User: The target is a cupin, and the site is mostly strand surface where greasy side chains lie among lysines, an arginine and acidic residues. How does an antibody Fv cover the nonpolar parts while accommodating the charges beside them?

Target: MEITIKQLDEKEFHKLGIKNWPIWEKEISKFSWNYENEEQCYFIEGDATVLAKGNIYKIKKGDFVIFPKGLSTRWVILEPVKKHYKM

Starting Fv: VH: EVQLLESGGGLVQPGGSLRLSCAASGFTVSDYIMSWVRQAPGKGLEWVSSISAKNDKTYYADSVKGRFTISRDNSKNTLYLQMNSLRAEDTAVYYCARLNWTKVDDSPDFLVWGQGTTVTVSS VL: QAVLTQPASLSASPGASASLTCTLRSGISVGDKDIYWYQQKPGSPPQYLLRYDFHNNKQQGSGVPSRFSGSKDASANAGILLISGLQSEDEADYYCMIYRGSAMVFGGGTKLTVL

Co-folded model of the target and the binder:
């Protein structure tokens, strides 16, 4: 159960319909988040670090990220995040 | 031990300029989000500006945007606030502040404050 | 309209409880925000007390007595700093703060007097 981080090309981006996904914004902050369901995210803006199961994940603008169902995470947002998300 | 020491305050006429410095010890300035927060005499706290960790993105309150510039010199471990076109409403104690979290751990996130330096803008 | 509104002053007796409110402007839900609380004594910089986060968990500052606690009143759209067992050293100015994007937004502060 691991966080997936990848880059999408234009074709993949449009195929997923990401521009129609709702937007979540979070200010500079530090918090815990538990994923009851899988969440797919495309980061429009931000600089964030996520800890899960002892692994550190650095997330930046343009990253496409999949958070698996049941994952417990710890977030540090260093620059305000704006992301599309789908649960 | 974390310490923040502000300097460079003083009396200045409207339209003038000042540069504030914040000498940091006990930590590396570029590893943290650094901020300036001010407090006018008898008034509350007002955020002025922040600079991000490592990549030098800068943020300003609307009241100072275009007049103030936050920066840091990593070789001197020092934060700066360049204040131009000063106005009477800029009169305040200016605090240097550090956000106490860059690590992904259980430590609480909060501002650590310096002692402040006083800026007076008066004819 | 101010983003955060705090009453200017509050008085309470030693040993009593004080409830300091921080009301968010319409359009900003207290349920979405981490509420930070700072104490400032005359002539000193502010000091961190605690944060009551958007999950309703509290992160107490080091050395801050357990009689300081946080909560939220969703019906009033407000964060609350509760100080129980008031002592004379609790006489100070208290500021709430939230982040909005990259901006820090402070309330106007409450002067607490212990009489």
């Amino acid at each position: 159960m691991e966080i997936t981080i990848k880059q999408l090309d234009e074709k993949e981006f449009h195929k997923l319909g990401i521009k129609n996904w709702p937007i979540w914004e979070k200010e500079i902050s530090k918090f815990s988040w538990n994923y009851e369901n899988e969440e797919q995210c495309y980061f429009i803006e931000g600089d964030a670090t996520v800890l899960a199961k002892g692994n550190i994940y650095k997330i930046k603008k343009g990253d496409f990220v999949i958070f698996p169902k049941g994952l417990s995470t710890r977030w540090v947002i260093l620059e305000p995040v704006k992301k599309h998300y789908k649960m | 031990e974390v310490q923040l020491l502000e300097s460079g305050g003083g009396l200045v006429q409207p339209g003038g300029s000042l540069r504030l410095s914040c000498a940091a010890s006990g930590f590396t300035v570029s590893d943290y989000i650094m901020s300036w927060v001010r407090q006018a005499p008898g008034k509350g706290l007002e955020w002025v500006s922040s600079i991000s960790a490592k990549n030098d993105k800068t943020y300003y309150a609307d009241s100072v945007k275009g007049r103030f510039t936050i920066s840091r010199d990593n070789s001197k471990n020092t934060l700066y606030l360049q204040m131009n076109s000063l106005r009477a409403e800029d009169t305040a104690v200016y605090y240097c502040a550090r956000l106490n979290w860059t690590k992904v751990d259980d430590s609480p996130d909060f501002l650590v404050w310096g002692q402040g330096t006083t800026v007076t803008v008066s004819s | 309209q101010a983003v955060l509104t705090q009453p200017a002053s509050l008085s309470a007796s030693p040993g009593a409880s004080a409830s300091l409110t921080c009301t968010l402007r319409s359009g900003i839900s207290v349920g979405d925000k981490d509420i930070y609380w700072y104490q400032q004594k005359p002539g000193s910089p502010p000091q961190y007390l605690l944060r009551y986060d958007f999950h309703n968990n509290k992160q107490q500052g080091s050395g801050v007595p357990s009689r300081f606690s946080g909560s939220k009143d969703a019906s009033a759209n407000a964060g609350i700093l509760l100080i129980s067992g008031l002592q004379s050293e609790d006489e100070a100015d208290y500021y709430c703060m939230i982040y909005r994007g990259s901006a820090m937004v402070f309330g106007g502060g409450t002067k607490l007097t212990v009489l």

Reply: Comparing mutants with the working design, meaning the best one so far, gives some clues. All structures and binding outcomes here are computational estimates, and none has been measured. Numbering runs sequentially along each chain, and antibody residues are marked heavy or light.

At the start, the heavy CDR3 loop lies across the strands, with heavy W101 against target I28, S29, K30, V76 and L78. Heavy K57 pairs with target E79, while light K33 and D34 pair with target E27 and K26, respectively.

User: What happens with heavy K103I and V104Y?

Reply: The pair is predicted to be strongly beneficial and becomes the working design. In CDR3, heavy K103 offers only a backbone hydrogen bond to target K30, while heavy V104 covers target T49, L51 and V76. The new isoleucine takes over that patch, extends to target I56, R74 and W75, and bonds to R74 through its backbone. The tyrosine rests on target I56, and heavy D106 gains a salt bridge to target R74. Fuller burial of nonpolar surface probably helps, though neither change is tested alone.

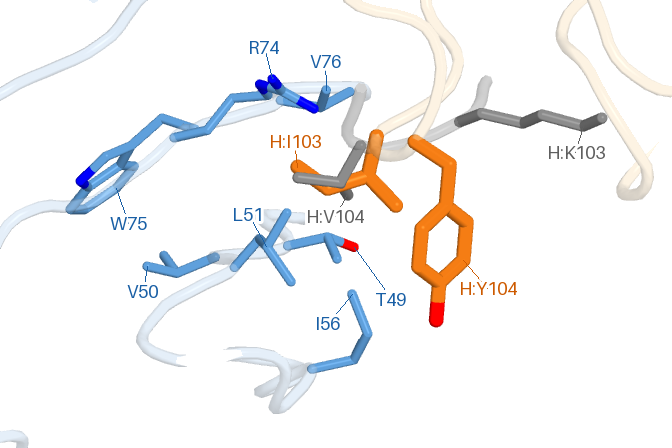
Heavy K103I and V104Y near target T49, L51, I56, R74 and V76, with old side chains gray, new ones orange and target residues blue. Here and below, any dashes link polar atoms that lie close in one sampled model; the text follows the consensus of the predictions, so the two can differ.

User: And heavy I103Q with heavy D106Q?

Reply: This mutant is predicted to be strongly deleterious. It has no reliable modelled pose, so its contacts are unknown. Plausibly, a polar amide suits the isoleucine's greasy patch poorly, and the other glutamine cannot replace the salt bridge to target R74.

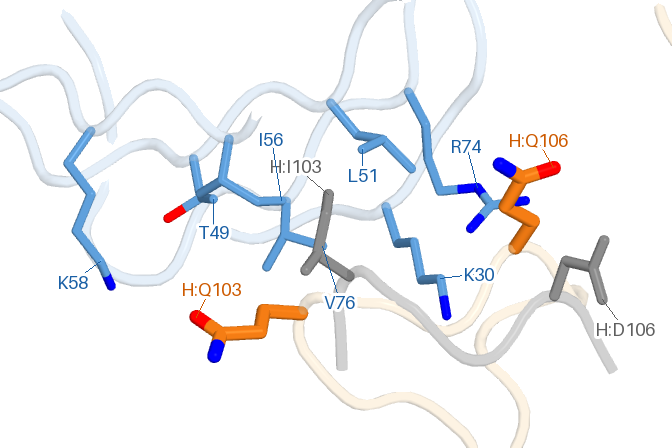
Heavy I103Q and D106Q laid onto the earlier pose, near target T49, L51, I56, R74 and V76.

User: How about heavy I103L with light G101S?

Reply: The prediction is deleterious. Leucine still touches target T49, L51, I56 and V76, but loses R74 and W75, along with the backbone bond. In light CDR3, the glycine's backbone bond to target I28 gives way to glancing contacts. Either altered branching or lost glycine flexibility could be responsible.

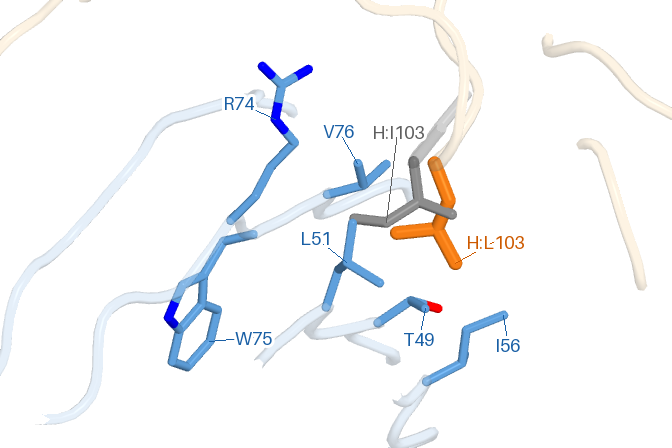
Heavy I103L beside target T49, L51, I56, R74, W75 and V76.

User: What do heavy W101D and light D34Q do?

Reply: Together they are predicted to be strongly deleterious, and no dependable pose emerges. In the working design, the tryptophan covers target I28, S29, V76 and L78 and bonds to the backbone of I77. A small charged aspartate seems a poor substitute there. The light CDR1 change also removes the charge that pairs with target K26.

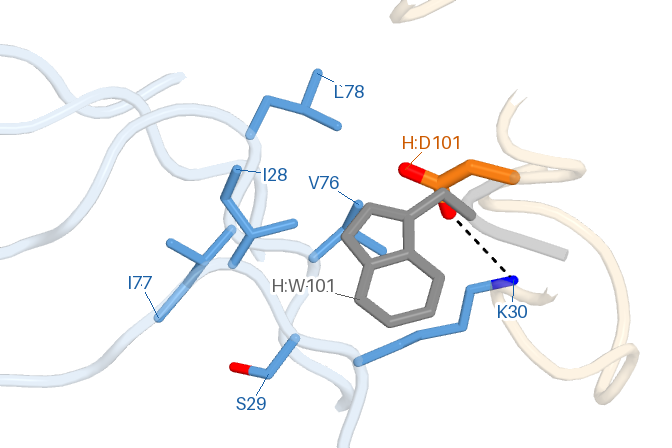
Heavy W101D beside target I28, S29, V76, I77 and L78.

User: What about heavy W101Y with light R51W?

Reply: A strongly deleterious effect is predicted. Tyrosine contacts target I28, S29 and K30 but gives up V76, L78 and the bond to I77. Light R51, a framework residue, bonds to the backbone of target K30, whereas tryptophan only grazes that residue. Both losses may matter.

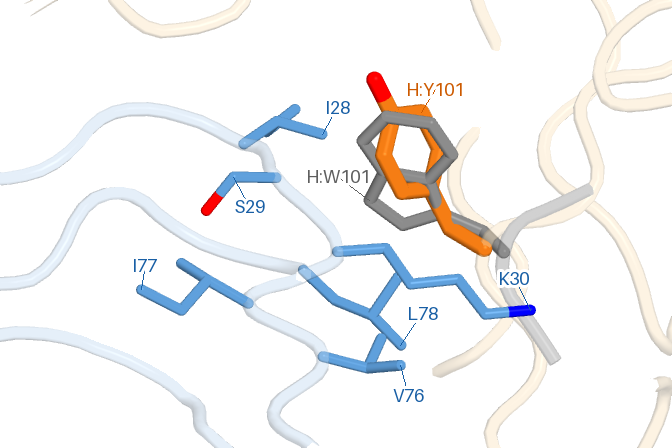
Heavy W101Y with target I28, S29, K30, V76 and L78.

User: And heavy W101G with heavy I103L?

Reply: These changes are predicted to be strongly deleterious. The mutant cannot be placed with confidence. Glycine leaves no side chain to cover target V76 and L78, which may compound any cost of reshaping heavy I103.

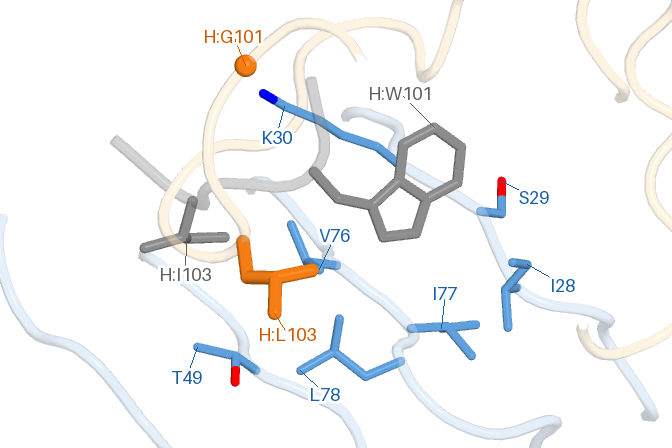
Heavy W101G and I103L laid onto the earlier pose, near target I28, T49, V76 and L78.

User: How do heavy Y59W and I103E fare?

Reply: They come out as strongly deleterious in the prediction. In heavy CDR2, tryptophan lies against target E79, which the tyrosine hardly reaches. The glutamate finds a salt bridge with target K58 but abandons the isoleucine's patch, and heavy W101 loses target V76 and L78. The new contacts apparently cannot repay the lost nonpolar burial.

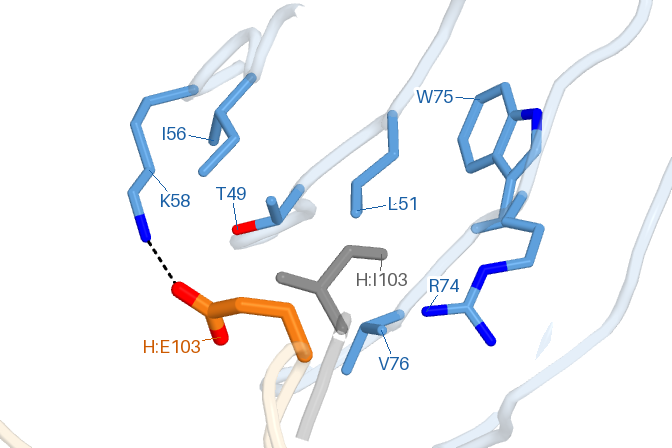
Heavy I103E with target T49, L51, I56, K58 and V76.

User: What follows from heavy D105E and light D32H?

Reply: The combination is predicted to be strongly deleterious, with no trustworthy pose. Both aspartates make backbone hydrogen bonds, heavy D105 to target K30 and light D32 to target K26. Those contacts do not explain why the side chains matter, though an effect on loop shape is possible.

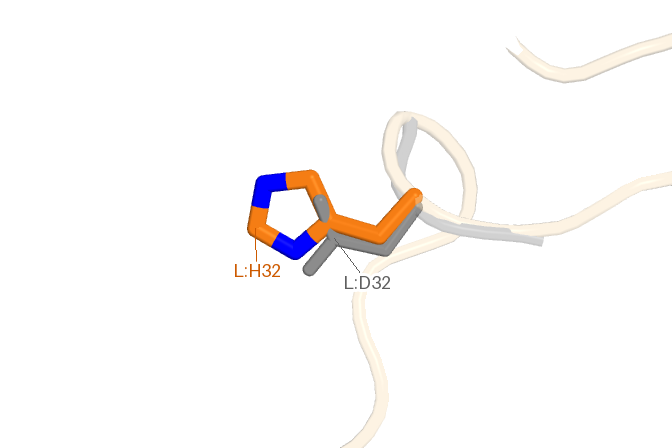
Light D32H, with the mutant laid onto the earlier pose.

User: What about heavy K54S with heavy W101L?

Reply: This mutant is predicted to be beneficial, and both changes enter the working design. Heavy K54, in CDR2, has no stable contact, and serine just brushes target D47. Leucine keeps target V76 and L78 and adds K30, while giving up I28, S29 and the bond to I77. Nearby, heavy D105 gains a salt bridge to target K30 and a backbone bond to target R74, and heavy S107 gains a backbone bond to K30. A smaller hydrophobe may let the loop settle differently, but removing the lysine could also contribute.

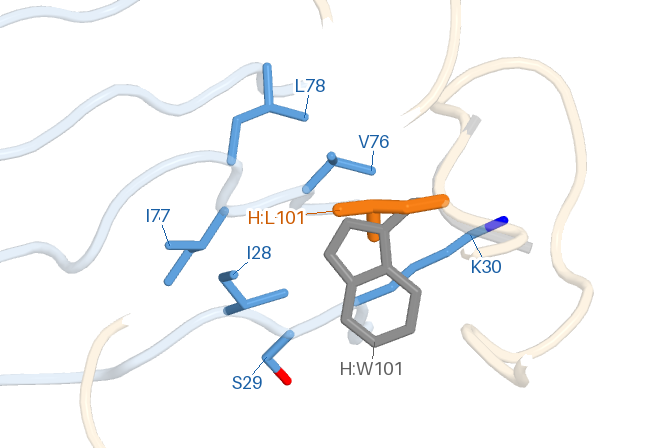
Heavy W101L among target I28, S29, K30, V76 and L78.

User: And heavy I103V with light H55Q?

Reply: The predicted effect is neutral, so the working design stays. Valine loses target V50, L51 and its nonpolar contact with R74, but keeps T49, I56, V76 and the backbone bond to R74. In light CDR2, contact with target W33 is traded for a bond to the backbone of target S32. Valine shares isoleucine's beta branching, which may preserve the local backbone shape.

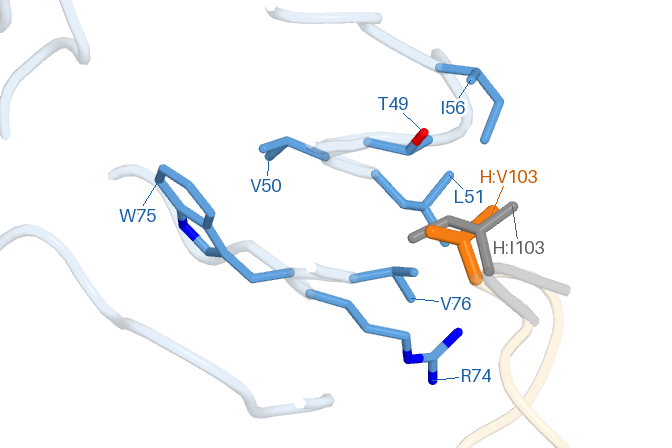
Heavy I103V beside target T49, V50, L51, I56, R74 and V76.

User: What do heavy Y104D and light R51K do?

Reply: They are predicted to be neutral and are not carried forward. Aspartate gives up the tyrosine's contact with target I56 and only skims R74, suggesting that the ring is dispensable. Lysine preserves the arginine's bond to the backbone of target K30.

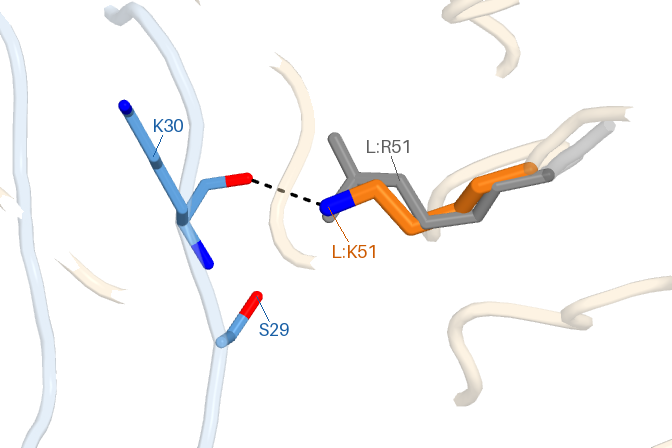
Light R51K next to target S29 and K30.

User: How about heavy L101E with heavy I103M?

Reply: That pair is predicted to be strongly deleterious, and its pose is uncertain. Glutamate would bring a charge to where leucine covers target V76 and L78, and methionine would put a flexible, unbranched chain on the neighbouring patch. Either could disturb the fit.

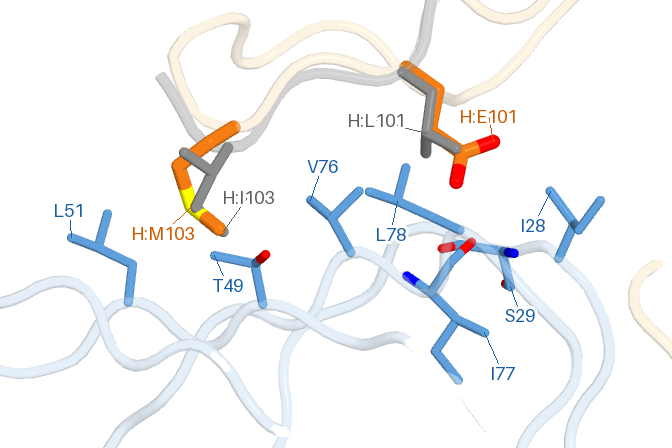
Heavy L101E and I103M near target I28, T49, L51, V76 and L78.

User: What happens with light G101S and S102F?

Reply: A deleterious result is predicted. Light position 101 stays in marginal contact with target E27, I28 and P80. Phenylalanine settles against target E79 and P80, where serine makes little contact, yet heavy D105 loses its backbone bond to target R74. Light G101S appears in both this mutant and an earlier deleterious one, which makes it suspect without isolating it.

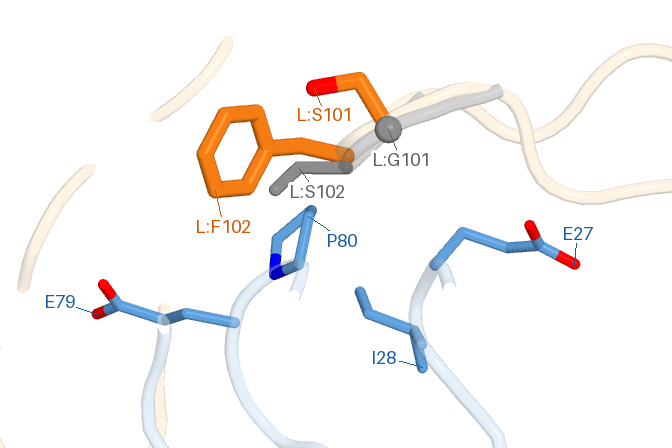
Light G101S and S102F beside target E27, I28, E79 and P80.

User: And heavy I33N with light F54P?

Reply: The mutant is predicted to be strongly deleterious. Light F54, in CDR2, nestles against target W24, K26 and F31, while proline holds no lasting contact. Heavy position 33, in CDR1, is peripheral with either side chain. Heavy L101 also slips from target K30, V76 and L78 toward I28 and S29, so the disturbance seems to spread beyond the changed residues.

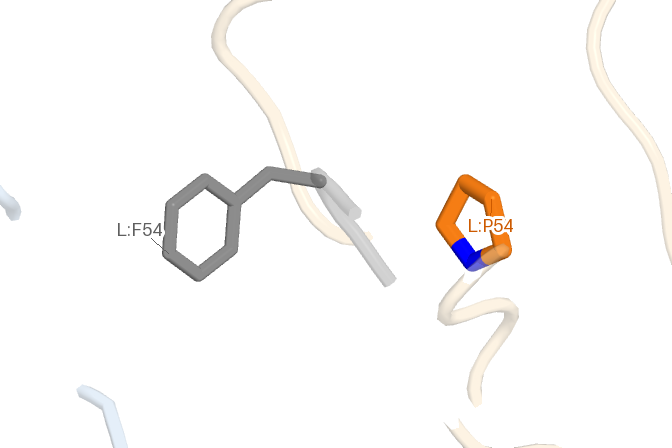
Light F54P, with the old binder laid onto the new pose.

User: What about heavy Y104M with light F54I?

Reply: Here the prediction is strongly deleterious. Methionine keeps target I56 and adds L51, but isoleucine loses target W24 and F31 and scarcely reaches K26. Since heavy position 104 accepts aspartate in another mutant, the missing phenylalanine ring is the likelier cause.

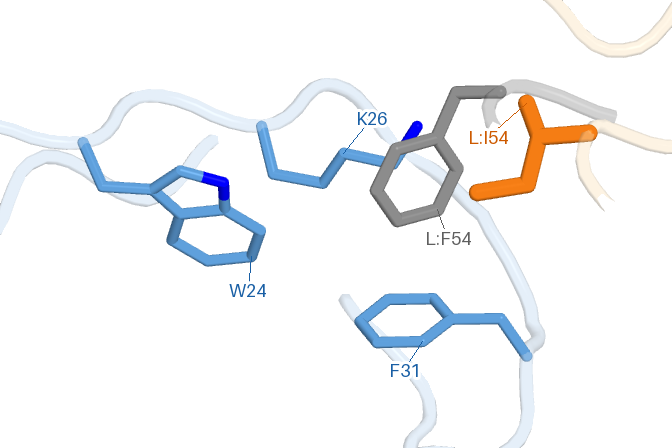
Light F54I facing target W24, K26 and F31.

User: How do heavy D105W and light F54M fare?

Reply: These too are predicted to be strongly deleterious. Tryptophan lies against target K30, F31 and R74, but forfeits the aspartate's salt bridge and backbone bonds. Methionine retains only target F31 from the phenylalanine's partners, and heavy I103 loses its backbone bond to target R74. Added bulk appears not to make up for these losses.

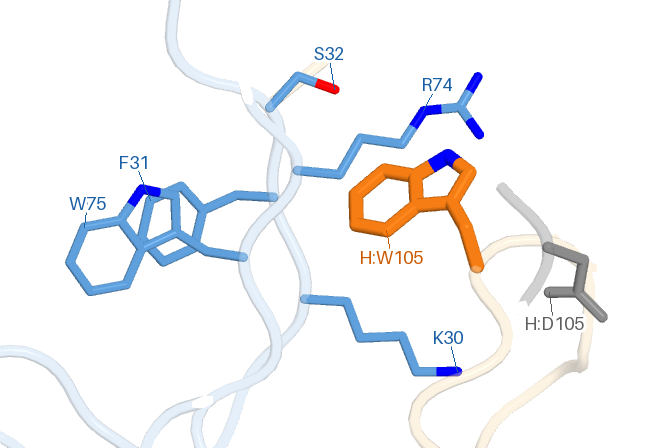
Heavy D105W near target K30, F31, S32, R74 and W75.

User: And heavy P108D with light Y99F?

Reply: The pair is predicted to be neutral, leaving the working design as it is. Heavy position 108 has no persistent target contact either way. In light CDR3, phenylalanine meets target E27 and I28 just as tyrosine does, so the hydroxyl seems unnecessary. Heavy L101 loses target K30 and L78, and heavy D105 loses its salt bridge; the contacts do not explain why this is tolerated.

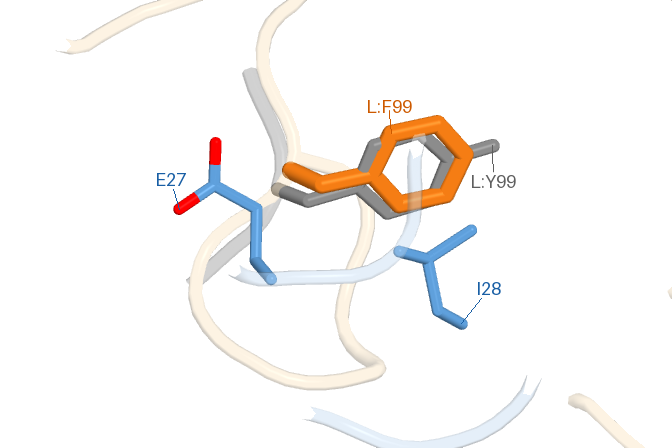
Light Y99F beside target E27 and I28.

User: Which design ranks best overall?

Reply: The one carrying heavy K54S, W101L, K103I and V104Y, with the light chain unchanged. Relative to the start, this set is predicted to be strongly beneficial, and its interface is modelled with confidence.

Final Fv: VH: EVQLLESGGGLVQPGGSLRLSCAASGFTVSDYIMSWVRQAPGKGLEWVSSISASNDKTYYADSVKGRFTISRDNSKNTLYLQMNSLRAEDTAVYYCARLNLTIYDDSPDFLVWGQGTTVTVSS VL: QAVLTQPASLSASPGASASLTCTLRSGISVGDKDIYWYQQKPGSPPQYLLRYDFHNNKQQGSGVPSRFSGSKDASANAGILLISGLQSEDEADYYCMIYRGSAMVFGGGTKLTVL

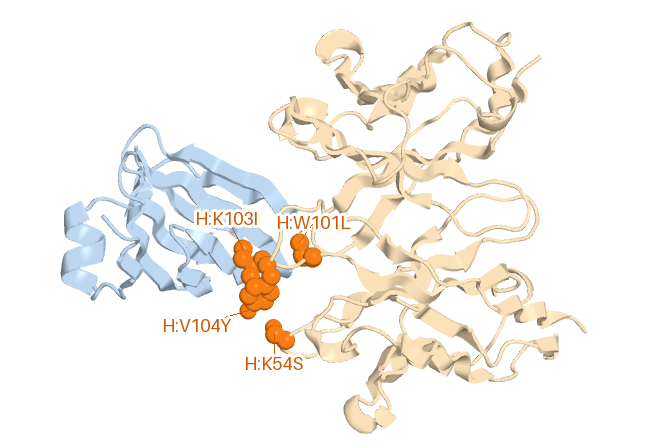
The whole final complex, with the target pale blue, the binder pale orange and side chains that differ from the start as orange spheres.

User: So what does this target want from a binder?

Reply: Because the changes come in pairs, preferences at single positions are inferences. The predictions favor a nonpolar centre in heavy CDR3: isoleucine or valine at heavy 103 over target T49, I56 and V76, and a hydrophobe such as leucine at heavy 101 reaching toward V76 and L78. They also favor phenylalanine at light 54, against target W24, K26 and F31.

Around these, they favor keeping the backbone bonds to target K30 and R74, aspartate at heavy 105, the light CDR1 aspartates near target K26, arginine or lysine at light 51, and probably glycine at light 101. Heavy 104 and 108 and light 55 look more permissive, and light 99 accepts phenylalanine.

The predictions argue against acidic residues or glycine at heavy 101, polar or unbranched side chains at heavy 103, and giving up the aromatic ring at light 54.